Designing a nanobody against a Grimontia GST N-terminal domain-containing protein

The target, a GST N-terminal domain-containing protein from Grimontia sp. AD028, possibly just one domain of it: MNKIFKNAGLMPSKTIHTKKGRSMPELNAHNLYHKNYCPFCLKVRAALKMMNLDVALVDVGADREAYQELVTEGGRGMVPCLRIEHDDGTVEWMYESDDIIEYFEENFAK

The starting binder, a nanobody of 116 residues: EVQLQASGGGLVQAGGSLRLSCAASRSISDLDFVGWYRQAPGKQRELVASIFNDGELLYPDSVKGRFAISRDNAENTVYLQMNSLKPEDTAVYYCNTVLGKRIDFWGQGTQVTVSS

In silico complex, binder last:
Amino acid sequence: MNKIFKNAGLMPSKTIHTKKGRSMPELNAHNLYHKNYCPFCLKVRAALKMMNLDVALVDVGADREAYQELVTEGGRGMVPCLRIEHDDGTVEWMYESDDIIEYFEENFAK
Amino acid sequence: EVQLQASGGGLVQAGGSLRLSCAASRSISDLDFVGWYRQAPGKQRELVASIFNDGELLYPDSVKGRFAISRDNAENTVYLQMNSLKPEDTAVYYCNTVLGKRIDFWGQGTQVTVSS
């Protein structure tokens, strides 16, 4: 049902969403909220470079509106935080550098 | 399993130059990232230069054009060349690396003091 929606090309630009399937939002649906001086943020950025993944960055140290979005929409003003826009329009905010790295390793680097 | 040690600090007059060295206990070609940070009294530690394994460089505006980070794989050392030093550059300078998921080695820093 809800997991097969497409018809007629009205589907969002993403594949069918499943909680544990291998279908994932495309890489361009991801944004890494970060600060340049944050060691944990740099750890994630380095891991992404090693996986050859070009993930968009949002610098919350330089962009006050992005920081406010992180606090209000994500729930905490902590970085790194990965914003994932799913094909059903929902947004997931994933905190913790090791979880973010593992997410990309499991779903994009293999 | 990497140990980084910063050295080369000292007292220098404003407008002067200083080169810091970051020696590694393993081949720096294996490191995903090396960063130079500084911390002045009462302030948070801040990044002043970084170099990723792919050669990408990052500098904050406060030091851009004055500081330069470089790698020397043969000497197993990362350098920070600091030019046109200002009193506000006075801080303890640290180097740090990322290897896999580990980021927790900061070593002892080296003091840089810029007098006017």

The site on the target consists of loop residues N36 and Y37 and helical residues P39, F40, L42, K43, R45, A46, K49, M50 and D98. Numbering runs sequentially along each chain, not by an antibody scheme. All structures and changes in binding here are computed predictions, not observations. Each variant carries one swap in the binder and is compared with the incumbent, the best design so far.

1. What does D32G do in CDR1? The starting design has no dependable placement on the target, so no contacts can be assigned to D32. With the swap, the modelled interaction gets much stronger, and this variant becomes the incumbent. The binder now has a defined position, with G32 just brushing the target's A46 and M50. Glycine offers almost no surface, so the gain probably comes from removing a charged side chain from a tight, nonpolar spot, or from freeing the backbone.

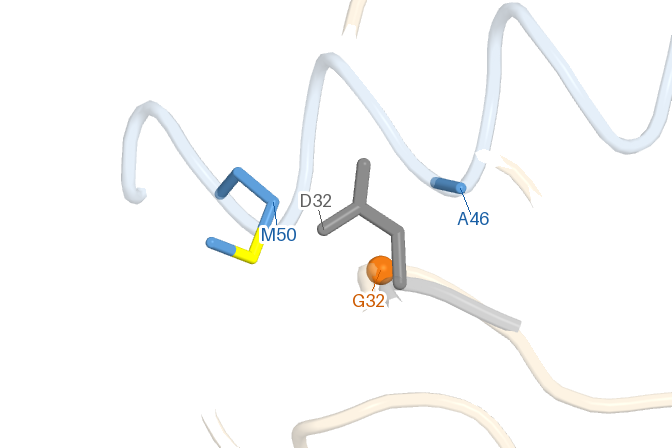
D32G beside the target's A46 and M50, with the old side chain in gray, the new one in orange and target residues in blue. These views use one predicted model apiece and draw its polar contacts as dashes; a bond that most other predictions lack is treated as absent in the text.

2. How does F52L fare in CDR2? The F52 ring rests against the target's R45, A46 and K49. The variant is a poorer predicted binder and is set aside. L52 reaches only K49, and other contacts go too: binder P60 with target Y37, binder V98 with target A46, and the backbone hydrogen bond from binder K101 to target K43. Leucine seems too small to span this stretch of helix.

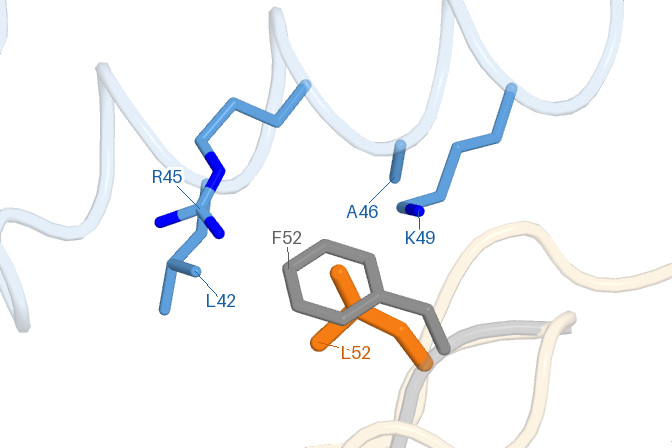
F52L with the target's L42, R45, A46 and K49.

3. What follows from E56R, also in CDR2? E56 forms salt bridges with the target's R45 and K49 and lies against the K49 side chain. The modelled interaction gets far weaker, so glutamate stays. The binder no longer settles into a reliable position. The likely cause is charge reversal, which replaces attraction to the basic pair with repulsion.

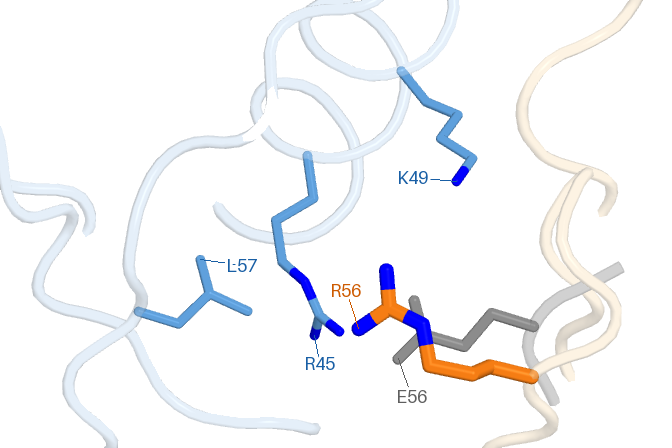
E56R with the target's R45, K49 and L57.

4. What happens with G32V? The incumbent's glycine only grazes the target's A46 and M50. By the score, the variant is far inferior, and G32 is kept. V32 does press against both residues, but binder N53 loses its contact with target M50, and binder V98 its contact with target A46. The branched side chain may act as a wedge, making its own contacts at its neighbours' expense.

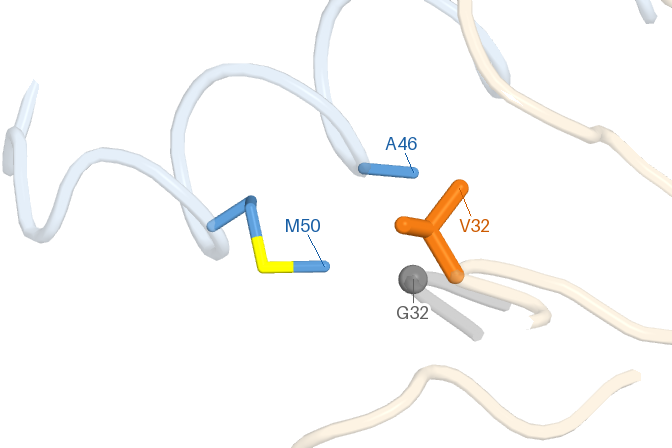
G32V with the target's A46 and M50.

5. What is the effect of Y59W in CDR2? Y59 hydrogen-bonds to the target's Y37 through its backbone. The modelled interaction is essentially unchanged, and the incumbent keeps its tyrosine. W59 makes the same bond. Because that bond uses the main chain, the size of the ring probably matters little.

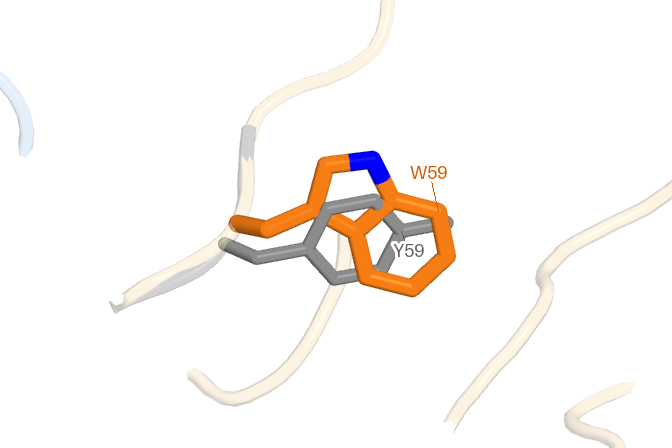
Y59W, with no target residue close enough to be drawn.

6. How does G32N compare? Again the swap replaces a glycine in faint contact with the target's A46 and M50. The result is a poorer predicted binder, which is not carried forward. N32 leans on M50, while binder V98 comes away from target A46, as it does with valine at 32. Since a polar and a nonpolar side chain both cost something here, lack of room is the simplest explanation.

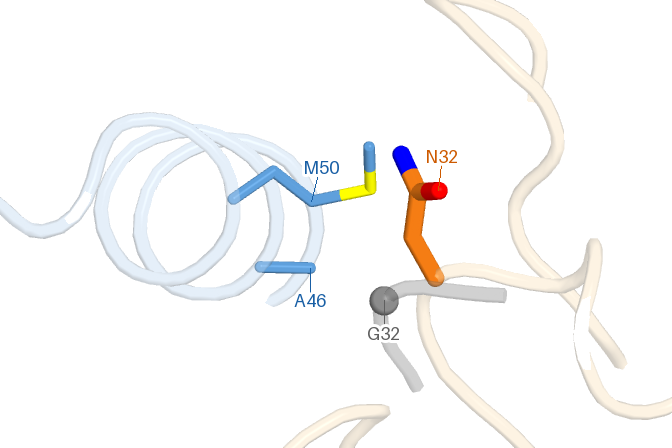
G32N with the target's A46 and M50.

7. What comes of Y59F? The tyrosine's link to the target is its backbone hydrogen bond with Y37. Variant and incumbent are about level by the score, so Y59 remains. F59 preserves the bond, suggesting that the hydroxyl adds little. The aromatic residues tried here appear interchangeable.

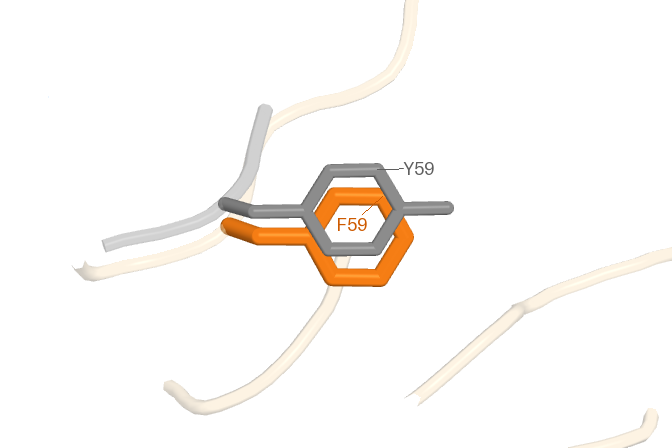
Y59F, with no target residue near enough to show.

8. What does N53S bring to CDR2? N53 sits against the target's M50. The modelled interaction gets stronger, and the variant takes over as incumbent, carrying D32G/N53S. S53 only skims the target's K49 and M50, so added contact does not account for the gain. A smaller polar residue may simply fit more easily beside the methionine.

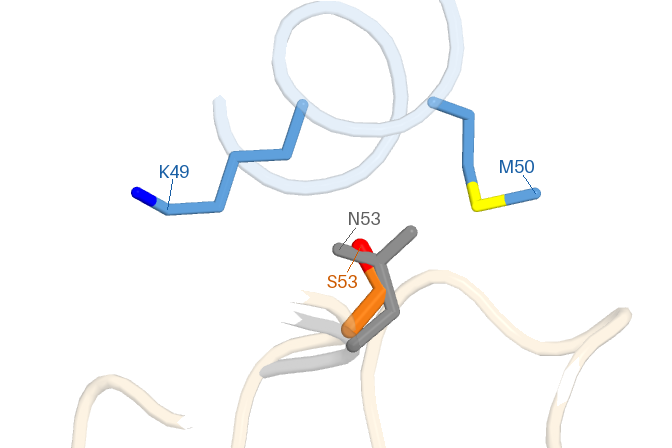
N53S with the target's K49 and M50.

9. How does F33W play out in CDR1? F33 lies against the target's L42. This variant is a better predicted binder, making D32G/F33W/N53S the incumbent. W33 keeps the same partner, and binder E56 stops lying against target K49 while retaining its salt bridges. The larger indole ring plausibly covers the leucine more fully, though no new partner appears to confirm this.

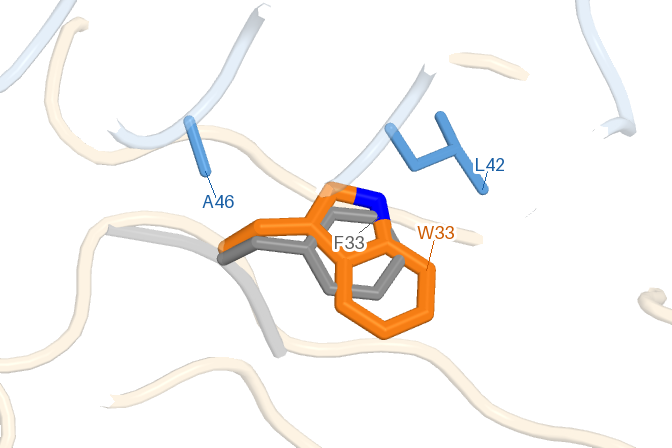
F33W with the target's L42 and A46.

10. What happens when CDR2 takes S50V? The binder's S50 has no consistent contact with the target. The variant is inferior by the score, and serine is retained. V50 meets the target's L42, binder W33 gains target P39, and binder V98 gains target P39 and F40. However, binder E56 loses its salt bridge to target R45, binder L58 leaves target Y37, and binder V98 leaves target A46. The valine seems to shift the binder, trading useful contacts for less valuable ones.

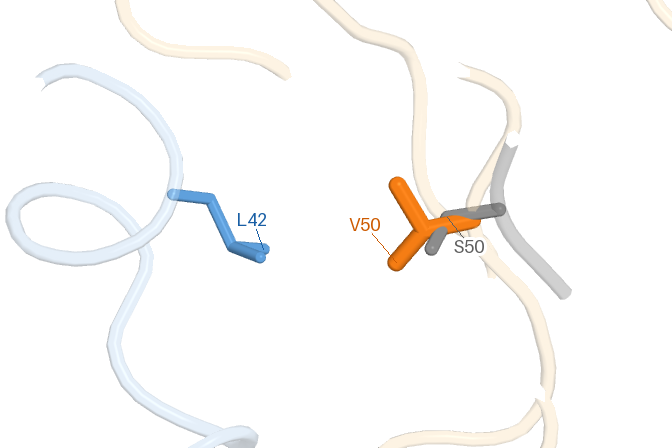
S50V with the target's L42.

11. What is the result of L31V in CDR1? L31 makes only glancing contact with the target's M50. The modelled interaction gets weaker, so the incumbent stands. V31 touches M50 just as lightly, and the contacts do not explain the loss. Branching close to the backbone might alter the shape of the loop.

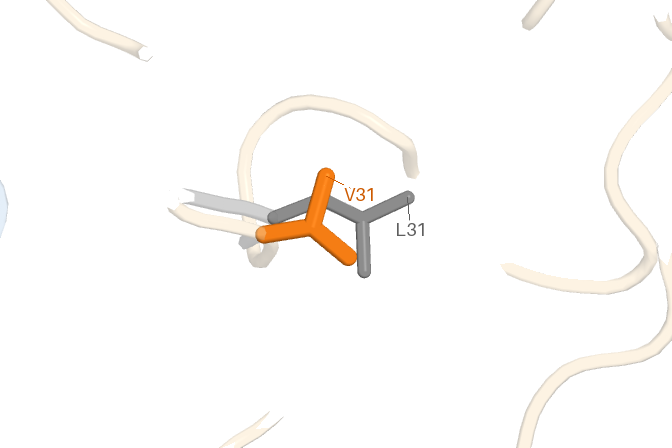
L31V, with no target residue close enough to be drawn.

12. Where does F52W lead? The phenylalanine covers the target's R45, A46 and K49. The variant is a much poorer predicted binder and is dropped. W52 keeps all of those partners and adds the target's L42, so missing contacts are not the cause. With leucine also falling short, the space may be closely matched to a phenyl ring, with an indole fitting only under strain.

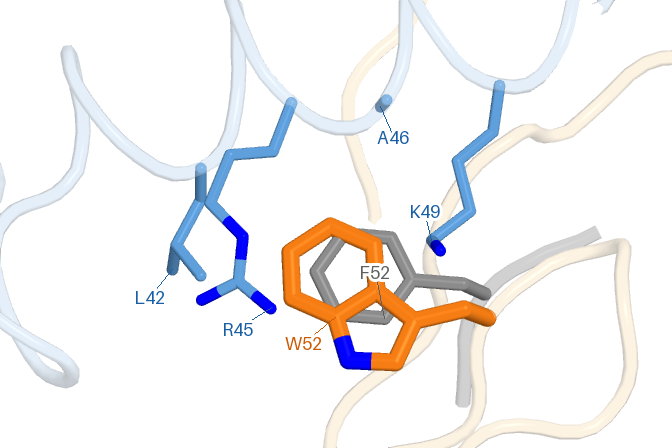
F52W with the target's L42, R45, A46 and K49.

13. How does the design respond to E56L? In the incumbent, E56 is salt-bridged to the target's R45 and K49. The score ranks the variant as far inferior, and E56 is kept. L56 scarcely reaches R45 and cannot form salt bridges. Binder L58 also loses target Y37, and binder I103 loses target F40. Together with the arginine result, this suggests that the position needs a negative charge, and that merely avoiding a positive one is not enough.

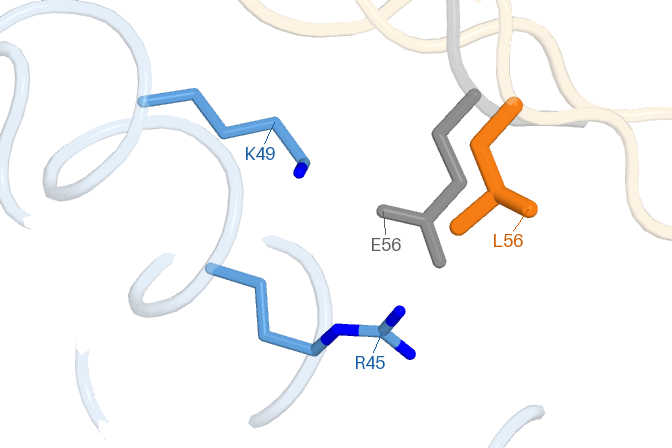
E56L with the target's R45 and K49.

14. What does L58P do in CDR2? L58 nestles against the target's loop residues N36 and Y37. The modelled interaction becomes much weaker, and leucine stays. The variant cannot be placed on the target with any certainty. Proline removes the leucine's reach and constrains the backbone, which may also disturb the neighbouring hydrogen bond from binder Y59 to target Y37.

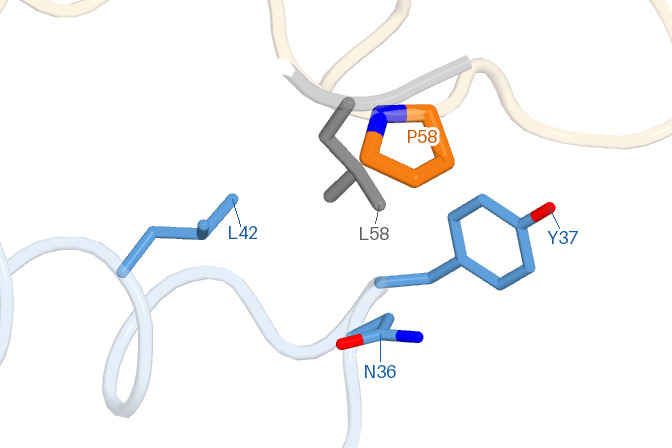
L58P with the target's N36, Y37 and L42.

15. How does W33Y turn out? The tryptophan rests on the target's L42. A far poorer predicted binder results, so W33 remains. Y33 still meets L42, and binder K101 picks up the target's I101, but binder V98 loses the target's A46. Tryptophan outperforms both phenylalanine and tyrosine, which points to a preference for a broad ring. Tyrosine may also bring its hydroxyl into unsuitably nonpolar surroundings.

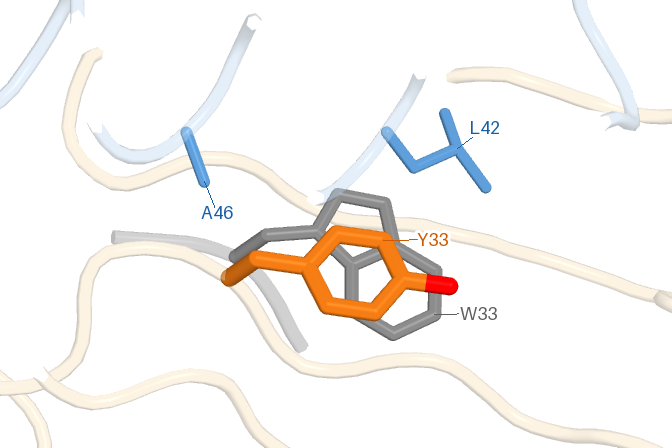
W33Y with the target's L42 and A46.

16. What changes with V98Y in CDR3? The binder's V98 sits against the target's K43 and A46. By the score the variant is inferior, and it is not adopted. Y98 keeps K43 but touches the target's L42 in place of A46. A compact valine probably fits over the small alanine in a way that a long aromatic side chain cannot.

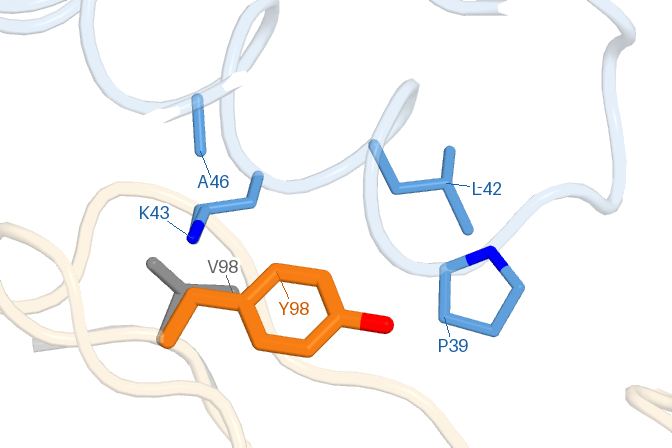
V98Y with the target's P39, L42, K43 and A46.

17. What is the outcome of L31P? The leucine lies at the fringe of the interface, just within reach of the target's M50. The modelled interaction gets far weaker, leaving the incumbent in place. P31 has the same faint contact, so the contacts again offer no explanation. Valine and proline both restrict the backbone, proline more severely, which would fit a role for L31 in shaping the loop that carries G32 and W33.

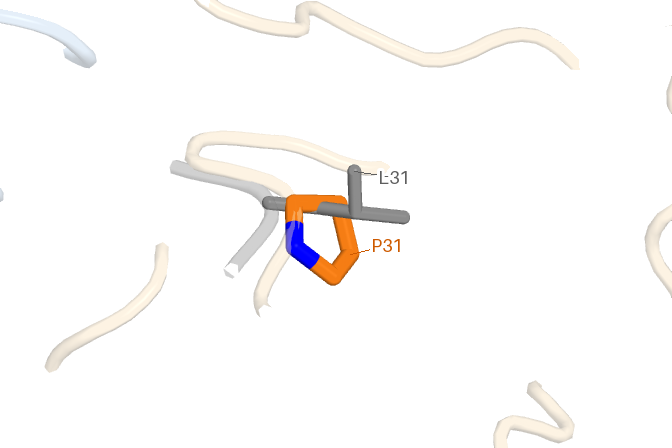
L31P, with no target residue near enough to show.

18. How does G100E fare in CDR3? G100 lightly brushes the target's K43. The variant is a poorer predicted binder, and glycine is retained. E100 lies along K43 without forming a salt bridge, and binder K101 loses its contact with the target's D98. The new acid may be unwelcome near that aspartate, or the loop may need glycine's flexibility.

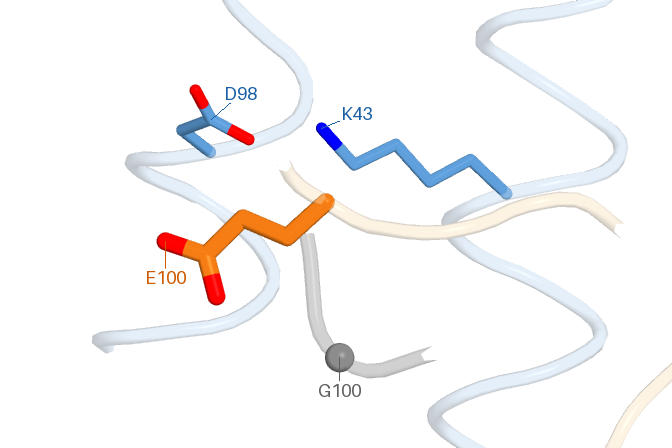
G100E with the target's K43 and D98, the old binder laid onto the new pose.

19. What does G32I do? The glycine it replaces is in marginal contact with the target's A46 and M50. The variant is far inferior by the score, and G32 stays. As with the original aspartate, the binder has no trustworthy position on the target. Every side chain tried here does worse than glycine, which supports the idea that the loop must approach the helix very closely.

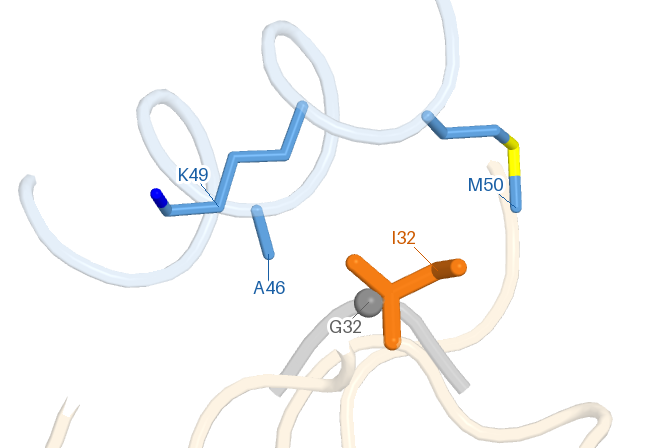
G32I with the target's A46, K49 and M50.

The best design overall is D32G/F33W/N53S. It is a far better predicted binder than the start, and its interface is modelled with confidence.

Its sequence: EVQLQASGGGLVQAGGSLRLSCAASRSISDLGWVGWYRQAPGKQRELVASIFSDGELLYPDSVKGRFAISRDNAENTVYLQMNSLKPEDTAVYYCNTVLGKRIDFWGQGTQVTVSS

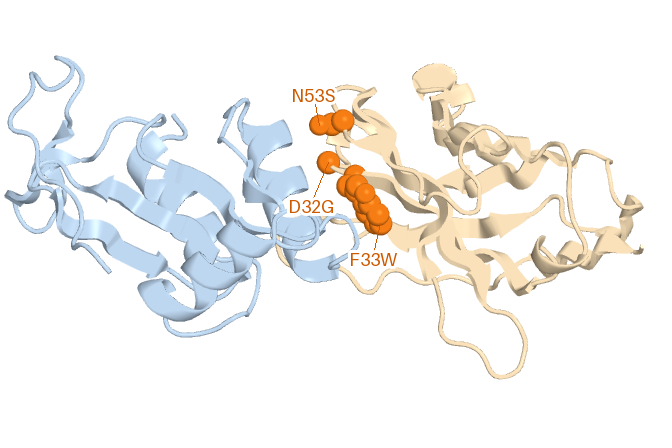
The whole final complex, with the target in pale blue, the binder in pale orange and the side chains that differ from the start as orange spheres.

What, then, does this target want from a binder? The predictions favor acidic side chains facing its R45 and K49. Binder E56 forms salt bridges with both, and binder D54 adds one to K49. Along the same helix they favor closely fitted nonpolar residues: tryptophan at binder position 33 over target L42, phenylalanine at 52 across target R45, A46 and K49, and valine at 98 against target K43 and A46. Near the target's A46 and M50, small residues do best, with glycine at binder position 32 and serine at 53.

The target's Y37 is held by binder L58 and the framework residues L47 and P60, with L58 also reaching target N36. In CDR3, binder K101 makes a backbone hydrogen bond to target K43 and rests against target D98, while binder I103 lies on target F40 and K43. Of these, only L58 is tested by a swap. Binder position 59 accepts any of the aromatic residues tried.

The predictions argue against a side chain at binder position 32, loss of the acid at 56, proline at 31 or 58, and tyrosine at 33 or 98. They also favor leaving L31, S50, F52 and G100 as they are. Extra contact alone is a poor guide, since several swaps touch more of the target and still weaken the modelled interaction.